# A nanobody against a stress-response A/B barrel protein

The binder covers a largely helical surface of a stress-response A/B barrel domain-containing protein from Verrucomicrobiota, where hydrophobic side chains lie among charged ones and short loops. The binding effects and structures described here come from computation, and none has been measured.

Target sequence: MIHNVYFWLKKEVTAEQRATFESELKLLPKISYLASGAVGKPAATEARPVTDHSFDYSLSLTFKTMAEHVFYQGDCPDHKRFVDKCKPLFEKVIVYDTEELA

Starting nanobody: QVQLQESGGGLVQAGGSLRLSCAASGRTDSIYFMGWFRQAPGTEREFVAAIDVITGSTYYADSVKGRFTISIDKAKNTVYLQMNSLKPEDTAVYYCAAVVPLDEFLDKVYWGQGTQVTVSS

Backbone model:
Amino acid sequence: MIHNVYFWLKKEVTAEQRATFESELKLLPKISYLASGAVGKPAATEARPVTDHSFDYSLSLTFKTMAEHVFYQGDCPDHKRFVDKCKPLFEKVIVYDTEELA
Amino acid sequence: QVQLQESGGGLVQAGGSLRLSCAASGRTDSIYFMGWFRQAPGTEREFVAAIDVITGSTYYADSVKGRFTISIDKAKNTVYLQMNSLKPEDTAVYYCAAVVPLDEFLDKVYWGQGTQVTVSS
């Protein structure tokens, strides 16, 4: 299953707070039980009606099963630390959780 | 608050069977996921099996697939782990876990105190 998250930060976020957000976000793909992980920001692709470049950062974490995602949500120190430090900076967060189409 | 009470651990010969139980009490209506982890001395706690309380979907670690079966009695808020064809490497303290929503970004896991399973050769 793939956990996809898009972050919009508050306008008043300082450069120092943004640097902290980036450093904490970069740690999440390093979680040992992930199949894969990546973080990013909007790519410079062509502006289209179906393309949303308005987010500030993205996170993509692939879990081997639903069970690892559930325990990421409930018992992951790295995830909890990220939320505790970075939640005050969020204007909006959107999550798209997907499972593989068989 | 959720309290978890494990039972059914013990000593068994290799090739034998045990059935673990975990009864949940307290504020159990929010539990959406339950499972088992285990920890042998000098190792990290590892995932064994889990069940989605709402859908009944089950998940297993590769090391236990085909030997262990997780099930639930929803009326009793009790999860079971049937352990067959036990091996010495299954020796560990087995912990029950129950997962509830906490807030919009996090969930919370409640843990039992553990039950010892010892498999002799």

Numbering runs sequentially along each chain, without an antibody scheme. The binder's CDR1, CDR2, framework and parts of CDR3 meet target Met66, Ala67, Val70 and Phe71. CDR3 continues past target Gln73 and Asp75 toward Val83 and Phe90. Mutations are always in the binder, and each trial is compared with the baseline, the best design so far.

## Trial 1: A50V + L106Y + D107F

Binder Ala50 grazes target Ala67, Leu106 rests on target His79, Lys80 and Val83, and Asp107 shares a backbone hydrogen bond with target Gln73. The combination is predicted to weaken binding greatly. No reliable pose emerges, so contacts cannot identify the cause, although three larger side chains may crowd the interface.

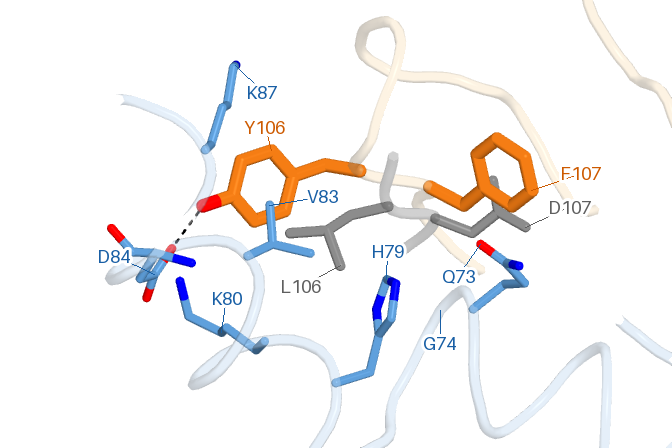
L106Y + D107F near target Gln73, His79, Lys80 and Val83, with old side chains gray, new ones orange and target residues blue. Here and below, any dashes link polar atoms that lie close in one sampled model; a bond that most other predictions lack is treated as absent in the text.

## Trial 2: F33Y + V99L + L106F

Binder Phe33 and Val99 share target Val70 and Phe71, with Phe33 also reaching Ala67; Leu106 lies against target His79, Lys80 and Val83. These changes are expected to hurt badly. Phe106 keeps its partners, but the binder shifts, and its Tyr33, Leu99 and Phe37 all miss target Phe71. Uncovering that ring plausibly costs hydrophobic packing.

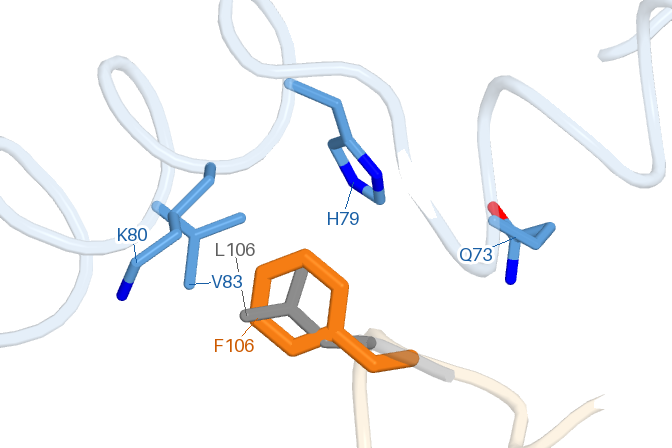
L106F beside target His79, Lys80 and Val83.

## Trial 3: V109I

In CDR3, Val109 touches target Phe71, Gly74 and Asp75. Adding one carbon is predicted to weaken binding. Ile109 sits on target Val70 and Gly74, and binder Phe33 loses target Ala67. In this setting, the longer branch seems to settle away from Phe71.

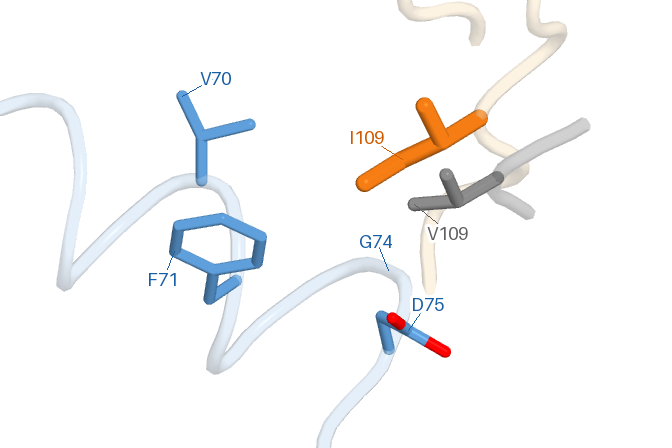
V109I among target Val70, Phe71, Gly74 and Asp75.

## Trial 4: D107I

Binder Asp107 lies against target Gln73, bonded backbone to backbone. Isoleucine is expected to hurt considerably. It touches target Val70, Gln73 and Gly74, but the hydrogen bonds from binder positions 105 and 107 to Gln73 disappear. A branched, hydrophobic residue may distort this stretch of CDR3.

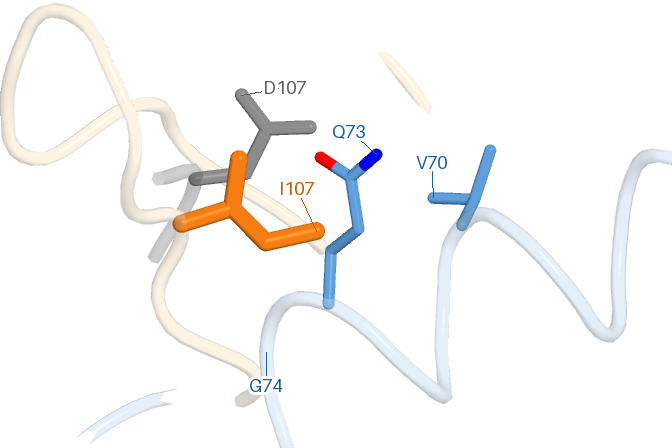
D107I beside target Val70, Gln73 and Gly74.

## Trial 5: Y32F + D103E + F105Y

Binder Tyr32 contacts target Val70, and Asp103 only brushes target Lys87. Phe105 nestles among target Val83, Lys87, Phe90 and Val93, with a backbone hydrogen bond to Gln73.

Together the mutations are predicted to strengthen binding, and all three enter the baseline. Both rings keep their packing partners, though the bond to Gln73 goes, while Glu103 forms a salt bridge with target Lys87. Glutamate's longer reach is a plausible reason, but no mutation is isolated here.

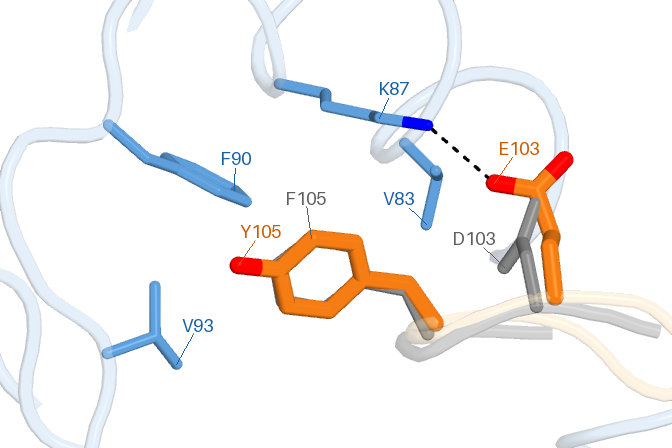
F105Y + D103E near target Val83, Lys87, Phe90 and Val93.

## Trial 6: Y59I + V99Y + Y105F

Binder Tyr59 covers target Thr65, Met66 and Ala67; Val99 meets target Val70 and Phe71; and Tyr105 occupies the patch around target Phe90. This set is predicted to weaken binding sharply. The model finds no dependable pose, leaving the cause unresolved.

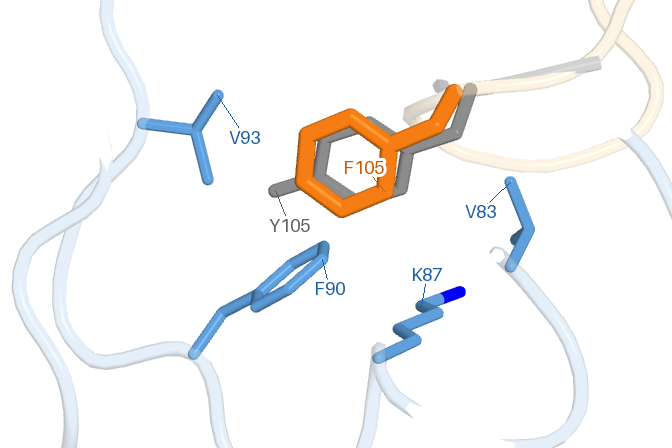
Y105F beside target Val83, Lys87, Phe90 and Val93.

## Trial 7: V109I

In the current baseline, binder Val109 still touches target Phe71, Gly74 and Asp75. This time isoleucine is expected to help, and it is carried forward.

Ile109 retains Phe71 and Gly74 and makes a backbone hydrogen bond to Asp75. That target aspartate loses binder Trp111 but gains a backbone bond with binder Asp107 and a salt bridge with Lys108. The contrast with trial 3 suggests that the three intervening mutations change how CDR3 accommodates isoleucine.

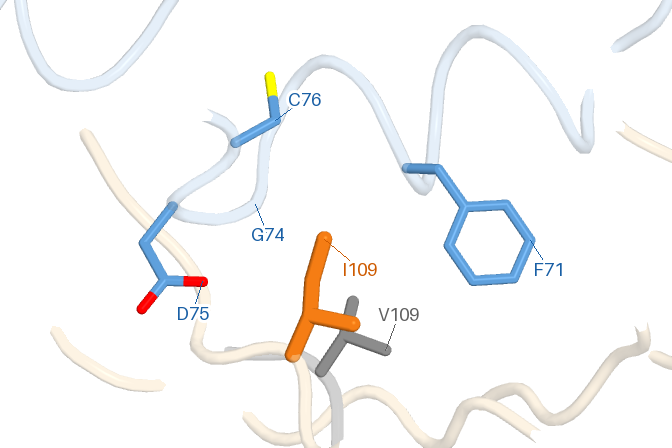
V109I beside target Phe71, Gly74, Asp75 and Cys76.

## Trial 8: L106M

Binder Leu106 rests on the helix bearing target His79, Lys80 and Val83. Methionine is predicted to strengthen binding and joins the baseline. It keeps those partners and adds target Gly74 and Asp75, probably because its flexible, unbranched chain can span helix and loop.

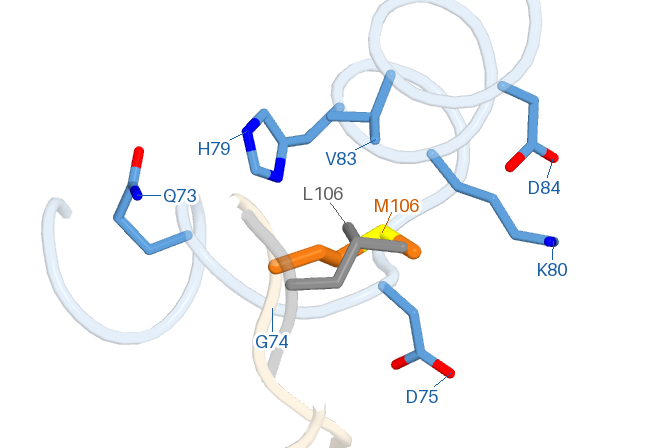
L106M among target Gly74, Asp75, His79, Lys80 and Val83.

## Trial 9: K108Y

Binder Lys108 pairs with the negative charge of target Asp75. The swap is expected to hurt substantially. Tyr108 merely skims target Gly74, and binder Phe32 and Phe33 lose target Val70 and Phe71, respectively. The salt bridge may help seat the wider interface.

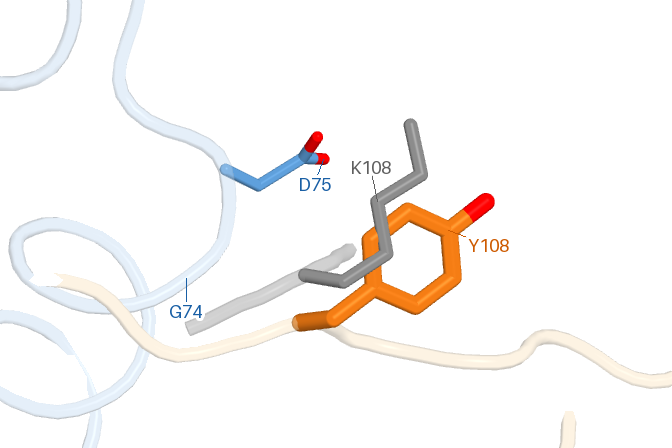
K108Y near target Gly74 and Asp75.

## Trial 10: F33M

In CDR1, Phe33 spans target Ala67, Val70 and Phe71. Predicted binding is essentially unchanged with methionine, and the baseline keeps phenylalanine. Met33 reaches the same three residues, despite minor contact losses elsewhere, suggesting that hydrophobic bulk matters more here than aromaticity.

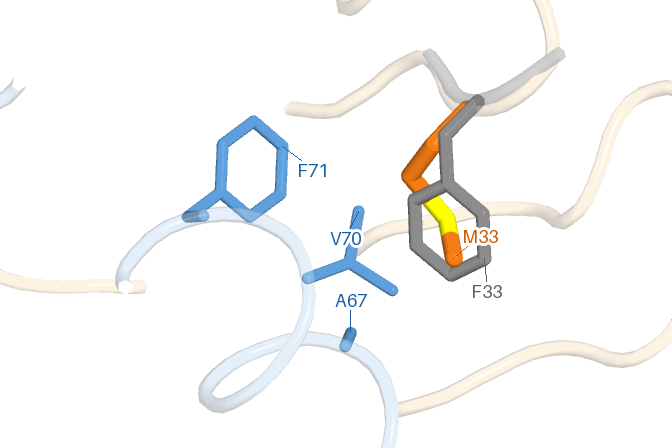
F33M against target Ala67, Val70 and Phe71.

## Trial 11: Y59L

The ring of binder Tyr59 lies across target Thr65, Met66 and Ala67. Leucine is predicted to weaken binding markedly. It retains only Met66, and CDR1 loses contacts with target Ala67, Val70 and Phe71. Tyrosine's flat face may steady this edge of the interface.

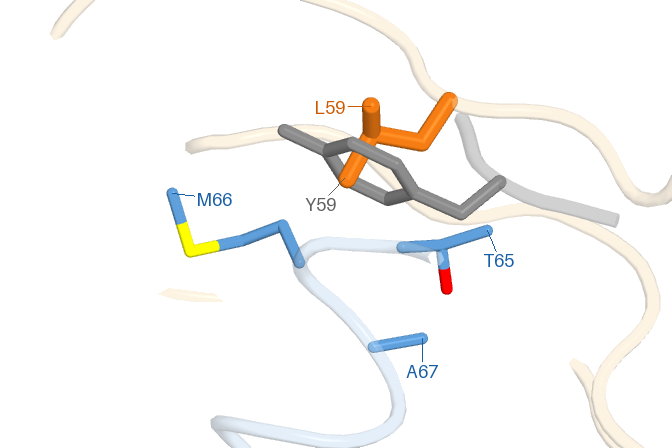
Y59L beside target Thr65, Met66 and Ala67.

## Trial 12: G35A

Binder Gly35 sits just within reach of target Phe71. One added methyl group is expected to hurt a great deal. Ala35 makes no lasting contact, and binder Ala50 and Ala97 both lose Phe71. Glycine probably leaves room for the target's ring.

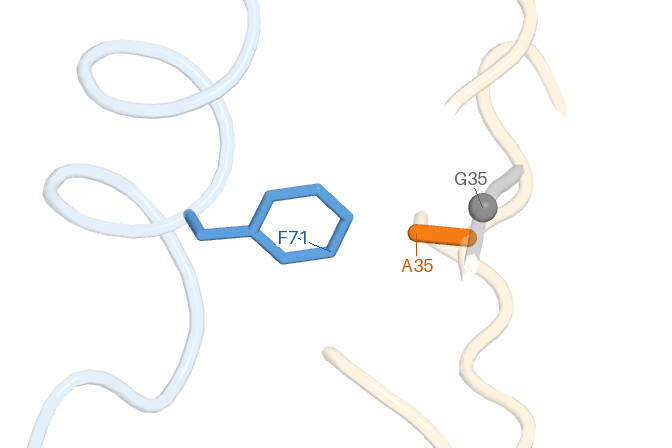
G35A near target Phe71.

## Trial 13: I109F

Binder Ile109 contacts target Phe71 and Gly74 and hydrogen-bonds to Asp75. With phenylalanine, binding is predicted to weaken greatly. The ring touches all three plus target Val70, but the hydrogen bond vanishes and binder Phe33 loses Phe71. The extra bulk apparently displaces neighboring interactions.

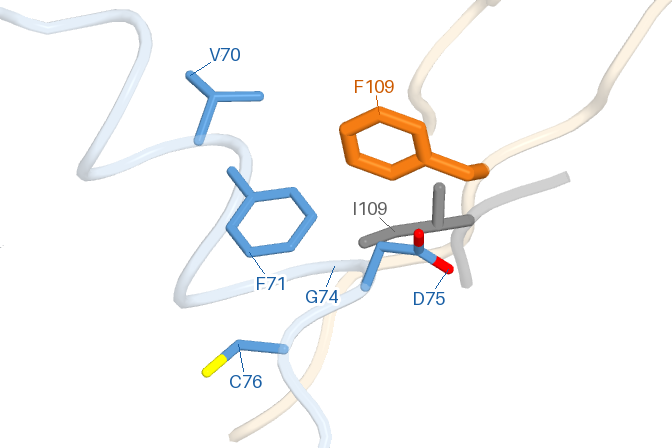
I109F among target Val70, Phe71, Gly74 and Asp75.

## Trial 14: Y105F + M106L + D107W

Binder Tyr105 fills the patch around target Phe90 and hydrogen-bonds to His79. Met106 spans the target's loop and helix, and Asp107 makes backbone bonds with target Gln73 and Asp75.

The trio is expected to hurt severely. Trp107 lies on target His69, Val70 and Gln73, Leu106 keeps only target Lys80 and Val83, and the bonds to His79 and Asp75 go. The pose shifts and CDR1 loses contacts, perhaps to accommodate tryptophan, though the mutations cannot be separated.

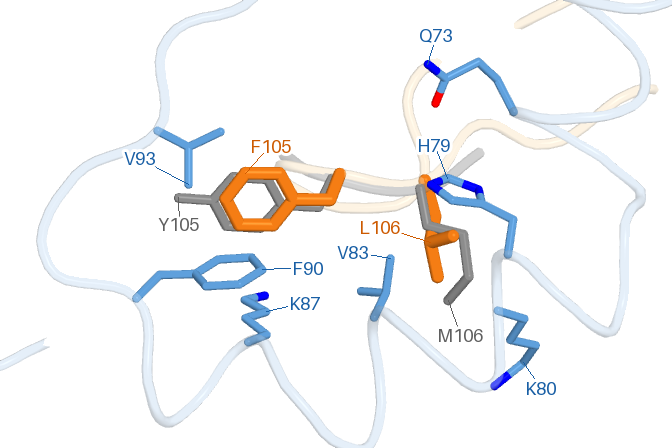
Y105F + M106L near target His79, Lys80, Val83 and Phe90.

## Trial 15: F32Y + F33T + Y59W

Binder Phe32 touches target Val70, Phe33 covers target Ala67, Val70 and Phe71, and Tyr59 spans target Thr65 to Ala67. A large weakening of binding is predicted. Neither Tyr32 nor Thr33 holds a contact, and Trp59 reaches only target Met66. The combined changes seem to dismantle the hydrophobic cover.

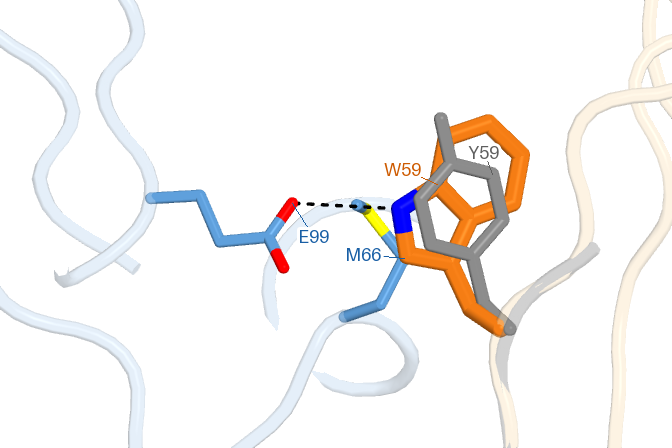
Y59W near target Met66 and Glu99, with the old binder overlaid on the new pose.

## Trial 16: Y59I

Binder Tyr59, in CDR2, rests on target Thr65, Met66 and Ala67. Isoleucine alone is expected to hurt heavily. It scarcely reaches Met66, and CDR1 again loses packing. As with leucine, a smaller aliphatic group appears unable to replace the ring.

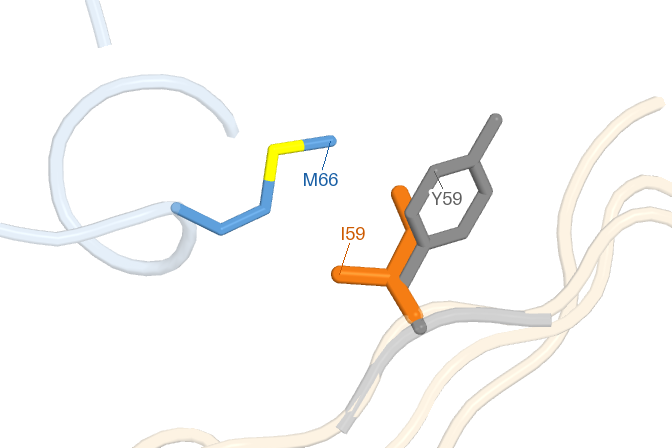
Y59I near target Met66, with the old binder overlaid on the new pose.

## The resulting design

The best design comes from trial 8 and carries Y32F + D103E + F105Y + L106M + V109I. Its interface is modelled with confidence, and it is predicted to bind far more strongly than the starting nanobody.

Final sequence: QVQLQESGGGLVQAGGSLRLSCAASGRTDSIFFMGWFRQAPGTEREFVAAIDVITGSTYYADSVKGRFTISIDKAKNTVYLQMNSLKPEDTAVYYCAAVVPLEEYMDKIYWGQGTQVTVSS

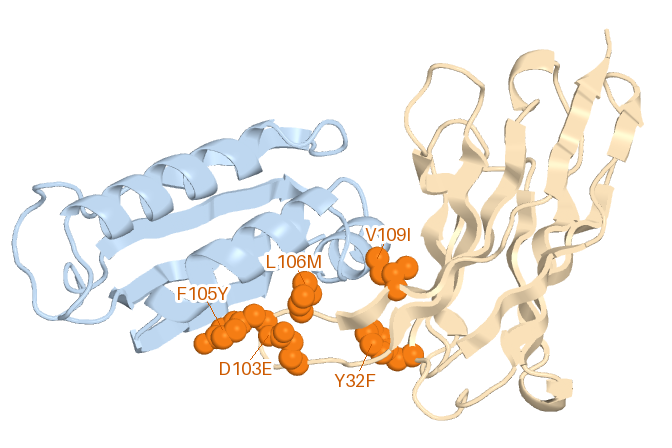
The final complex, with the target pale blue, the binder pale orange and the changed side chains as orange spheres.

## What this target wants

The predictions favor close hydrophobic cover over target Ala67, Val70 and Phe71: phenylalanine or methionine at binder position 33, Val99 alongside, and Gly35 leaving space. Binder Tyr59 is preferred over target Thr65 to Ala67.

In CDR3, they favor an aromatic ring at 105 against target Val83 and Phe90, flexible methionine at 106, and Asp107 with its backbone bonds. Binder Lys108 complements target Asp75, and Glu103 pairs with target Lys87, although its separate contribution is untested. Isoleucine suits 109 only in the later background.

The predictions disfavor aliphatic replacements at binder position 59, added bulk at 35, large hydrophobic groups at 107, loss of the charge at 108 and a ring at 109.